The target was a bacterial GIY-YIG domain-containing protein.

Target sequence: MAFYAYIMANRKNGALYAGHTDNIAARVLAHREGRGAAHTSKYNIKRLVWMEAHDTREAAKTREYQIKKWKRDWKIRLIEETNPDWKDLWFSLNQ

Starting binder sequence: SDEEVNDAQFYGYMALVRLVNATGGSPAAKQLLRDFNRVSYAYMAKRAEARRARRAALGLDPDDPLAGQSDDDLKAQQ

A model of the two together, with the target as the first chain:
Amino acid sequence: MAFYAYIMANRKNGALYAGHTDNIAARVLAHREGRGAAHTSKYNIKRLVWMEAHDTREAAKTREYQIKKWKRDWKIRLIEETNPDWKDLWFSLNQ
Amino acid sequence: SDEEVNDAQFYGYMALVRLVNATGGSPAAKQLLRDFNRVSYAYMAKRAEARRARRAALGLDPDDPLAGQSDDDLKAQQ
Repeated sequence: MAFYAYIMANRKNGALYAGHTDNIAARVLAHREGRGAAHTSKYNIKRLVWMEAHDTREAAKTREYQIKKWKRDWKIRLIEETNPDWKDLWFSLNQ
Repeated sequence: SDEEVNDAQFYGYMALVRLVNATGGSPAAKQLLRDFNRVSYAYMAKRAEARRARRAALGLDPDDPLAGQSDDDLKAQQ
């Protein structure tokens, strides 16, 4: 069983939202349908652009806190290290 | 300071990811990255627990997940 830290965006270099979850597919679907968080609904943040698997919930939650403390330029570099085109990773879930 | 730790955690993480990529995923490089993350997470877990305890003592939501997210991230499209 894996827990995830993740970053959502509305577009390349757009608004960002960080979170953690024990069910990445369900959580991202909720965001995409506008029922995930007020933030992601308000700014139309629906694209999953970064995710990282963790063995425990506490590790995923801790990574989320790190990411939230990091400045925007660092979050962009984190995303682009693995996903330079900001592709929507949603379509790779459950493949 | 917390700022110095954040800097070290970010730049250390990115450097080790790049080292793993540059060495074609060498087992030694991957082990360094795992150890770095383990130490980093242990430190951050202690910091998060202390913050939660202080927030609870002040009558605040100890688990407010948005407390650390900057306005820049929320307003980037402006």

Every structure and binding outcome described here was predicted by computer, and none was measured.

## Trial 1: R51D

The edit R51D reversed a charge in the binder's second helix, where arginine had only grazed target Y65. The variant was a far better predicted binder and became the template, the running best on which further edits were made. D51 formed a hydrogen bond to target Y65 and a salt bridge with target K69. The binder also shifted, bringing its N6 against target W74. A carboxylate probably suited the nearby lysine much better than another positive charge had.

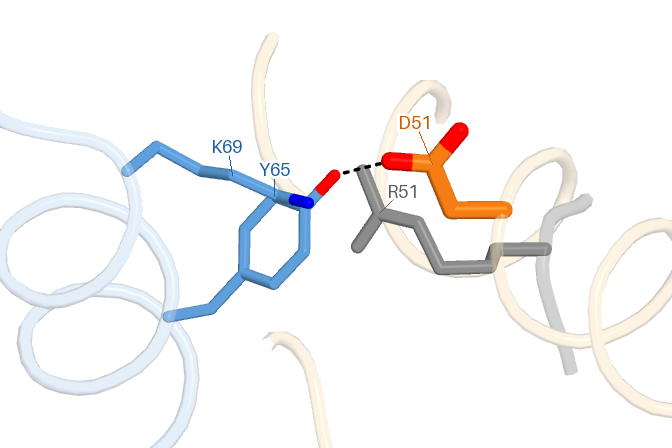
R51D beside target Y65 and K69, with the old side chain in gray, the new one in orange and the target's residues in blue. Dashes in these pictures mark polar contacts in a single prediction; only those that persist from model to model count as bonds in the text.

## Trial 2: Y41L

Y41L replaced a second-helix tyrosine that lay against target H54, T62 and R63. The predicted effect was strongly positive, and this variant became the template. Leucine kept the packing on T62 and R63 while giving up H54. A compact hydrophobic side chain may have fitted against the target helix more comfortably than a large ring, even though it reached less of the surface.

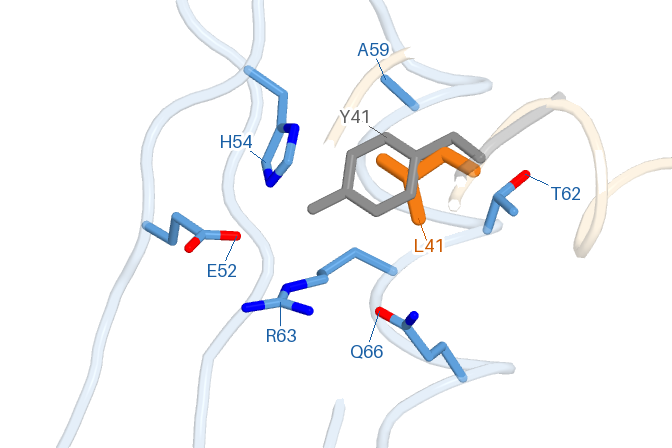
Y41L with target E52, H54, A59, T62, R63 and Q66.

## Trial 3: M44S and A76E

M44S shortened a second-helix residue resting on target Y65 and Q66, while A76E altered a third-helix residue at the fringe of target R72. The pair was predicted to be harmless, and the template stayed as it was. S44 kept both neighbors and added a hydrogen bond to Q66, whereas E76 remained peripheral. New polar contacts may have offset the loss of methionine's bulk.

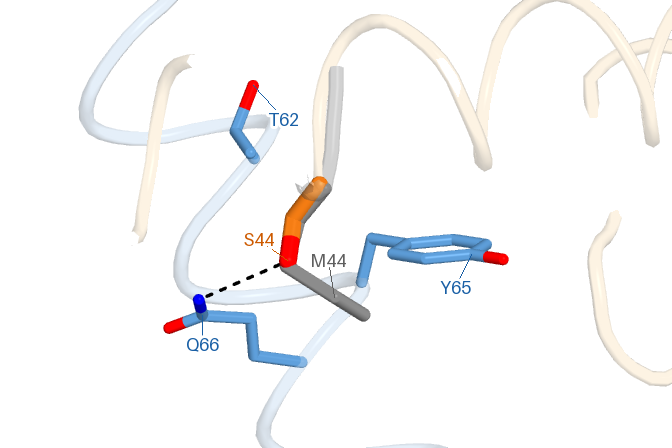
M44S with target T62, Y65 and Q66.

## Trial 4: F10N and Q77E

F10N removed a first-helix ring packed against target W70, W74 and R77. It came with Q77E, at a third-helix position that scarcely met target K68 and K75. The result was a poorer predicted binder and was set aside. In a shifted pose, the new asparagine still touched both tryptophans and hydrogen-bonded to R77, while the glutamate formed a salt bridge with target R11. Lost aromatic packing was a plausible cause, although neither edit was tested alone.

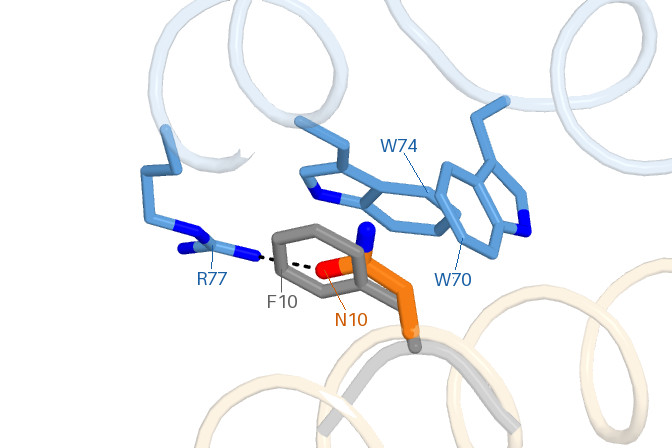
F10N with target W70, W74 and R77.

## Trial 5: A48L

A48L enlarged a second-helix alanine that sat against target Y65. By the score it was level with the template and was not kept. Leucine reached target K61 as well as Y65, but binder N6 and P65 lost their packing, so gains and losses may have cancelled.

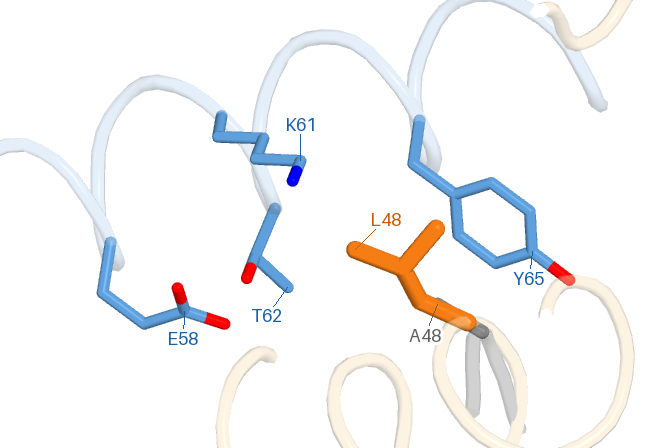
A48L with target E58, K61, T62 and Y65.

## Trial 6: N21K

N21K put a positive charge in the first helix, where asparagine had brushed target E81. The predicted effect was neutral, leaving the template unchanged. Lysine made a salt bridge with E81 and a hydrogen bond to its backbone. Such pairs often earn little when water competes for both partners, which may have been the case here.

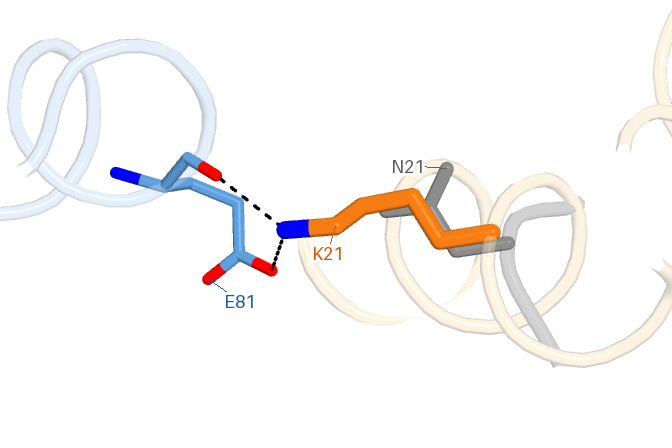
N21K beside target E81.

## Trial 7: Y13T and L41D

Y13T removed a first-helix tyrosine that hydrogen-bonded to target E52 and leaned on target R63 and L78. L41D put an acid in place of the leucine against target T62 and R63. Together they were predicted to be very harmful and were dropped. The binder could no longer be placed reliably, so no new contacts could be read. Stripping nonpolar surface from both residues around R63 probably undermined the site, but the blame could not be divided.

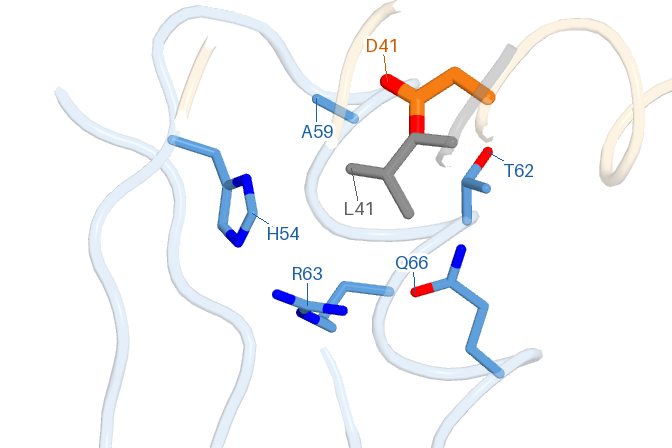
L41D with target H54, A59, T62, R63 and Q66.

## Trial 8: Y11F

Y11F took the hydroxyl off a first-helix tyrosine that touched target W74 and hydrogen-bonded to target R77. The variant was an equally good predicted binder, and the template stood. Phenylalanine stayed against W74 without the hydrogen bond, suggesting that the bond had contributed little.

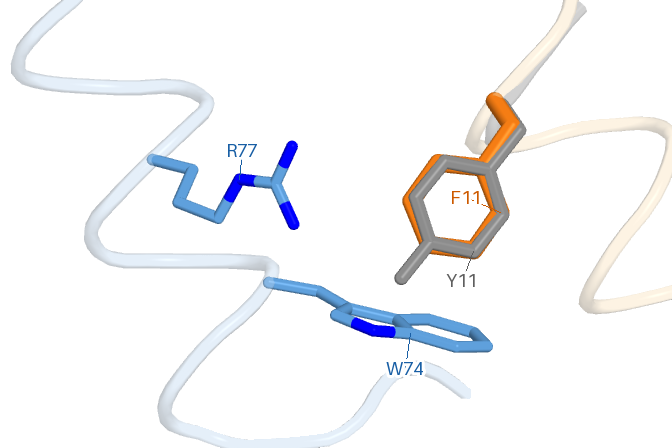
Y11F with target W74 and R77.

## Trial 9: N6I and D51L

N6I changed a first-helix residue lying on target W74, and D51L removed the carboxylate that engaged target Y65 and K69. This variant was inferior by the score and was not carried forward. Both new side chains made only glancing contact, and binder R47 now sat close to the like charge of target K69. Given trial 1, losing the acid was the likelier cause, though a cost from N6I could not be excluded.

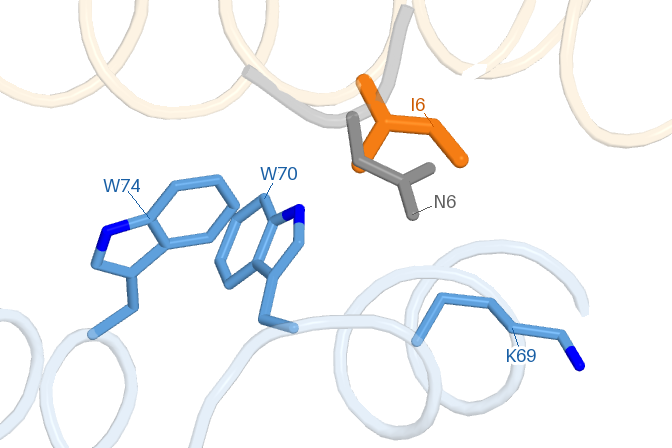
N6I with target K69, W70 and W74.

## Trial 10: N21M and Q78M

N21M replaced the asparagine at the edge of target E81, and Q78M changed the binder's terminal residue, whose backbone hydrogen-bonded to target R72. Predicted binding hardly moved, so the template was retained. M21 stayed marginal, while M78 kept the backbone bond and settled against target H39 and Y43. A chain end may be too mobile for such packing to count for much.

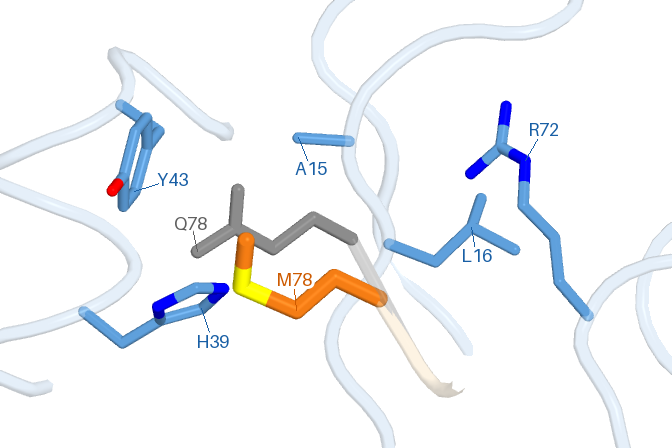
Q78M with target A15, L16, H39, Y43 and R72.

## Trial 11: A45L

A45L added bulk at a second-helix position just within reach of target T62. It was predicted to be neither helpful nor harmful and was not adopted. Leucine made contact with target E58, whose charged side chain probably offered little hydrophobic surface to bury.

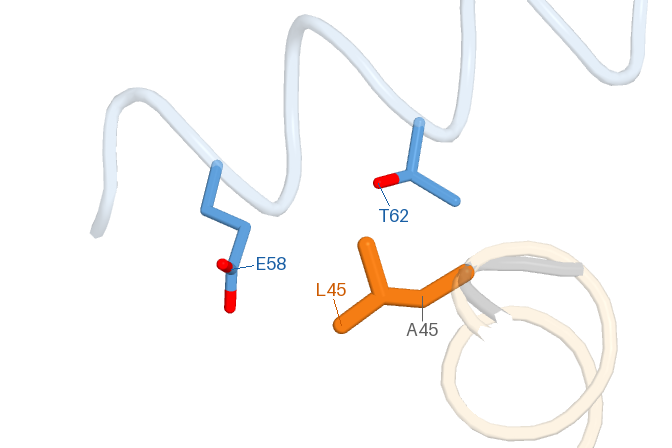
A45L with target E58 and T62.

## Trial 12: D7E and D51E

D7E lengthened a first-helix acid resting on target W74, and D51E lengthened the one paired with target Y65 and K69. The predicted effect was negligible, and the template kept its aspartates. Both glutamates preserved those contacts, including the salt bridge to K69. At binder position 51, charge therefore seemed to matter more than exact length.

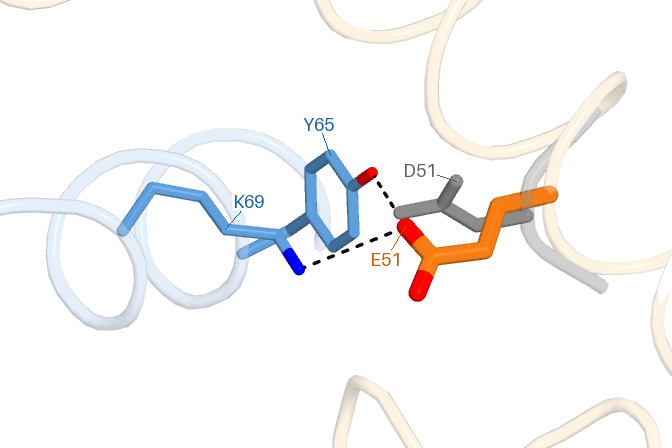
D51E with target Y65 and K69.

## Trial 13: L41W

L41W placed the largest aromatic side chain where leucine met target T62 and R63. The predicted effect was negative, so leucine stayed. Tryptophan touched target H54 and R63 and hydrogen-bonded to target Q66, but it lost T62. Like the earlier tyrosine, it reached H54 yet trailed leucine, supporting the idea that large rings fitted this spot less well.

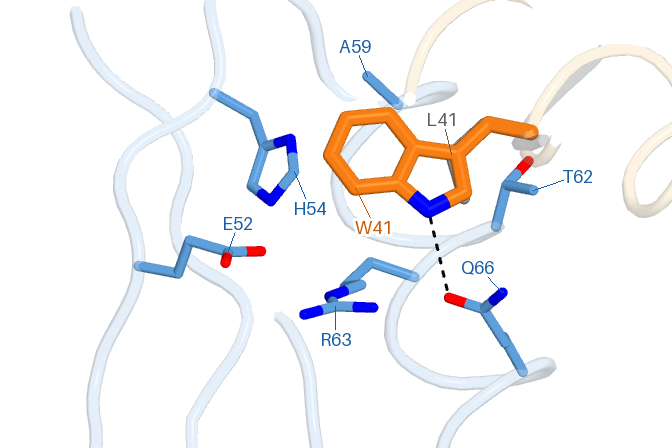
L41W with target E52, H54, A59, T62, R63 and Q66.

## Trial 14: Y13E and R47E

Y13E replaced the tyrosine contacting target E52, R63 and L78, while R47E reversed a second-helix charge lying against target Y65. The variant roughly tied with the template by the score and did not replace it. E13 formed a salt bridge with target R63 but sat near the like charge of E52. E47 made a backbone hydrogen bond to Y65, and binder D63 paired with target K61. The new salt bridges may have compensated for the missing ring.

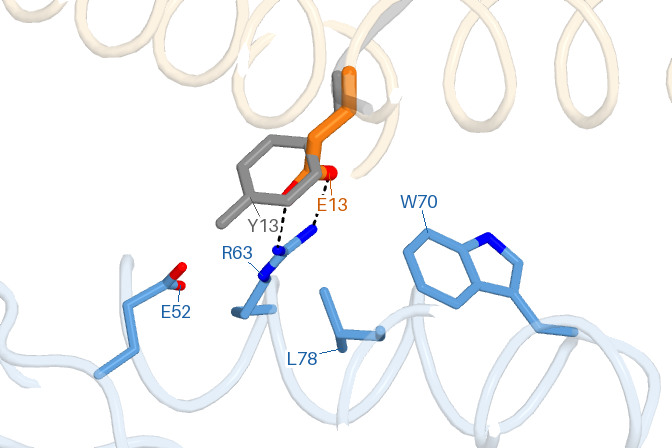
Y13E with target E52, R63, W70 and L78.

## Trial 15: D7A and F10I

D7A trimmed the acid on target W74, and F10I exchanged the ring among target W70, W74 and R77 for a branched aliphatic group. The pair was predicted to be harmful and was discarded. A7 still touched W74 and I10 met both tryptophans, but I10 missed R77 and binder Y11 came off W74. As in trial 4, this pointed toward a preference for phenylalanine, again without isolating it.

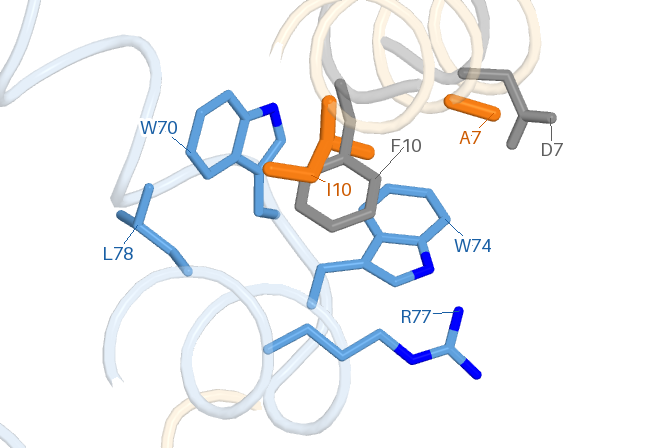
F10I and D7A with target W70, W74, R77 and L78.

## Trial 16: L41P

L41P substituted proline for the leucine against target T62 and R63. The variant was a far poorer predicted binder and was rejected. No dependable arrangement of the complex emerged. Proline lacks the backbone amide hydrogen that a helix uses, so it probably distorted the second helix as well as removing leucine's packing.

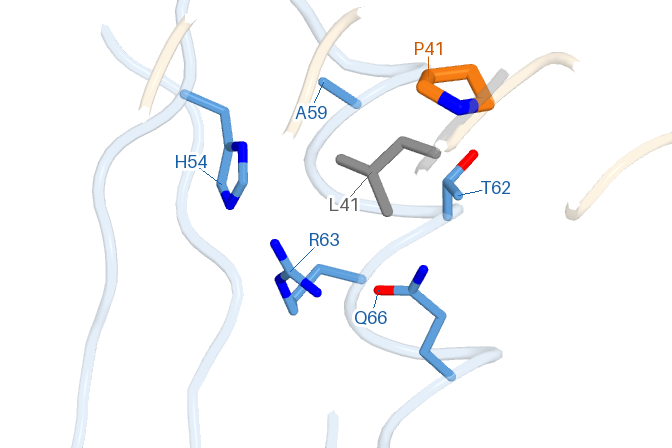
L41P with target H54, A59, T62, R63 and Q66.

## Trial 17: Y11R

Y11R put arginine in place of the tyrosine contacting target W74 and R77. The edit was predicted to be harmless, though it did not enter the template. The arginine found no lasting partner on the target. Together with Y11F, this suggested that binder position 11 carried little of the interface.

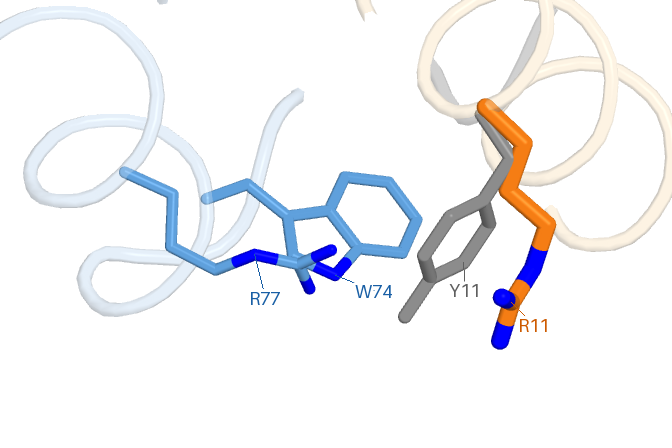
Y11R with target W74 and R77.

## Trial 18: R18Y

R18Y replaced a first-helix arginine that formed a salt bridge with target E81. The variant was comparable by the score, and the template held. Tyrosine made no consistent contact, and binder M14 slipped off target R77 and L78. The contacts did not explain why these losses cost so little.

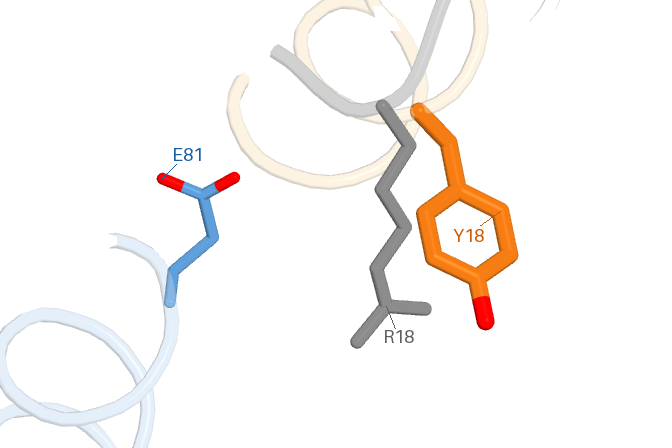
R18Y beside target E81.

## Trial 19: N37M and A48L

N37M changed a second-helix asparagine with no stable target partner, and A48L again enlarged the alanine on target Y65. The combination was a better predicted binder and became the template. The pose shifted, with M37 lying against target R63 and L48 against target K61 and Y65. Because A48L alone had been neutral, the gain appeared to need N37M, either by itself or in concert with the leucine. Methionine may have extended the nonpolar cover that binder Y13 and L41 gave the long side chain of R63.

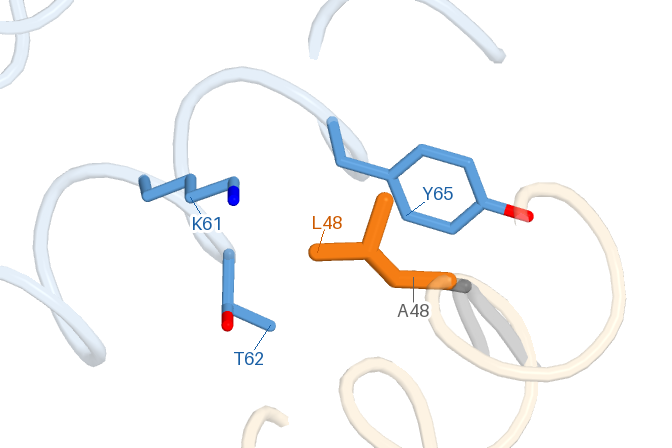
A48L with target K61, T62 and Y65.

## The best design and its lessons

The design from trial 19 ranked highest overall. It carried N37M, Y41L, A48L and R51D, had a confidently modelled interface, and was a far better predicted binder than the start.

Final binder sequence: SDEEVNDAQFYGYMALVRLVNATGGSPAAKQLLRDFMRVSLAYMAKRLEADRARRAALGLDPDDPLAGQSDDDLKAQQ

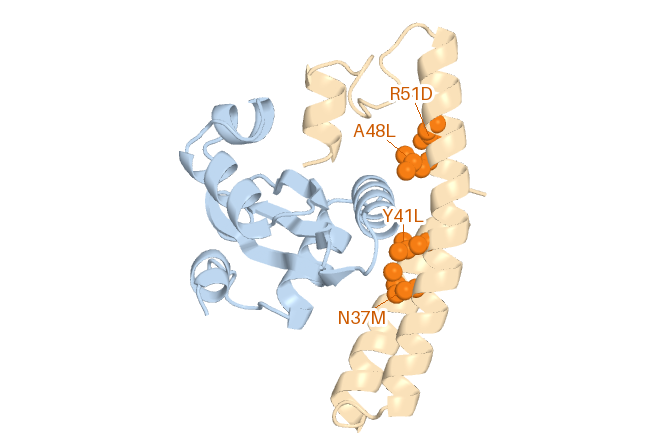
The whole final complex, with the target in pale blue, the binder in pale orange and the side chains that differ from the start as orange spheres.

The predictions most clearly favored an acid at binder position 51, facing target Y65 and K69, and a medium-sized aliphatic residue, leucine, at position 41 against target T62 and R63. They also favored methionine at binder position 37 beside R63, at least alongside leucine at 48. Paired edits suggested keeping phenylalanine at binder position 10, among target W70, W74 and R77. Binder Y13 remained in contact with target E52, R63 and L78, although glutamate was tolerated there together with R47E.

The predictions disfavored proline or a large ring at binder position 41, the combination of Y13T and L41D, and the variants lacking an acid at 51. Binder positions 11, 18, 21 and 45 tolerated the edits tried, and adding or removing a salt bridge to target E81 made little difference. Predicted binding seemed to depend more on matching charge and size at a few positions than on adding contacts.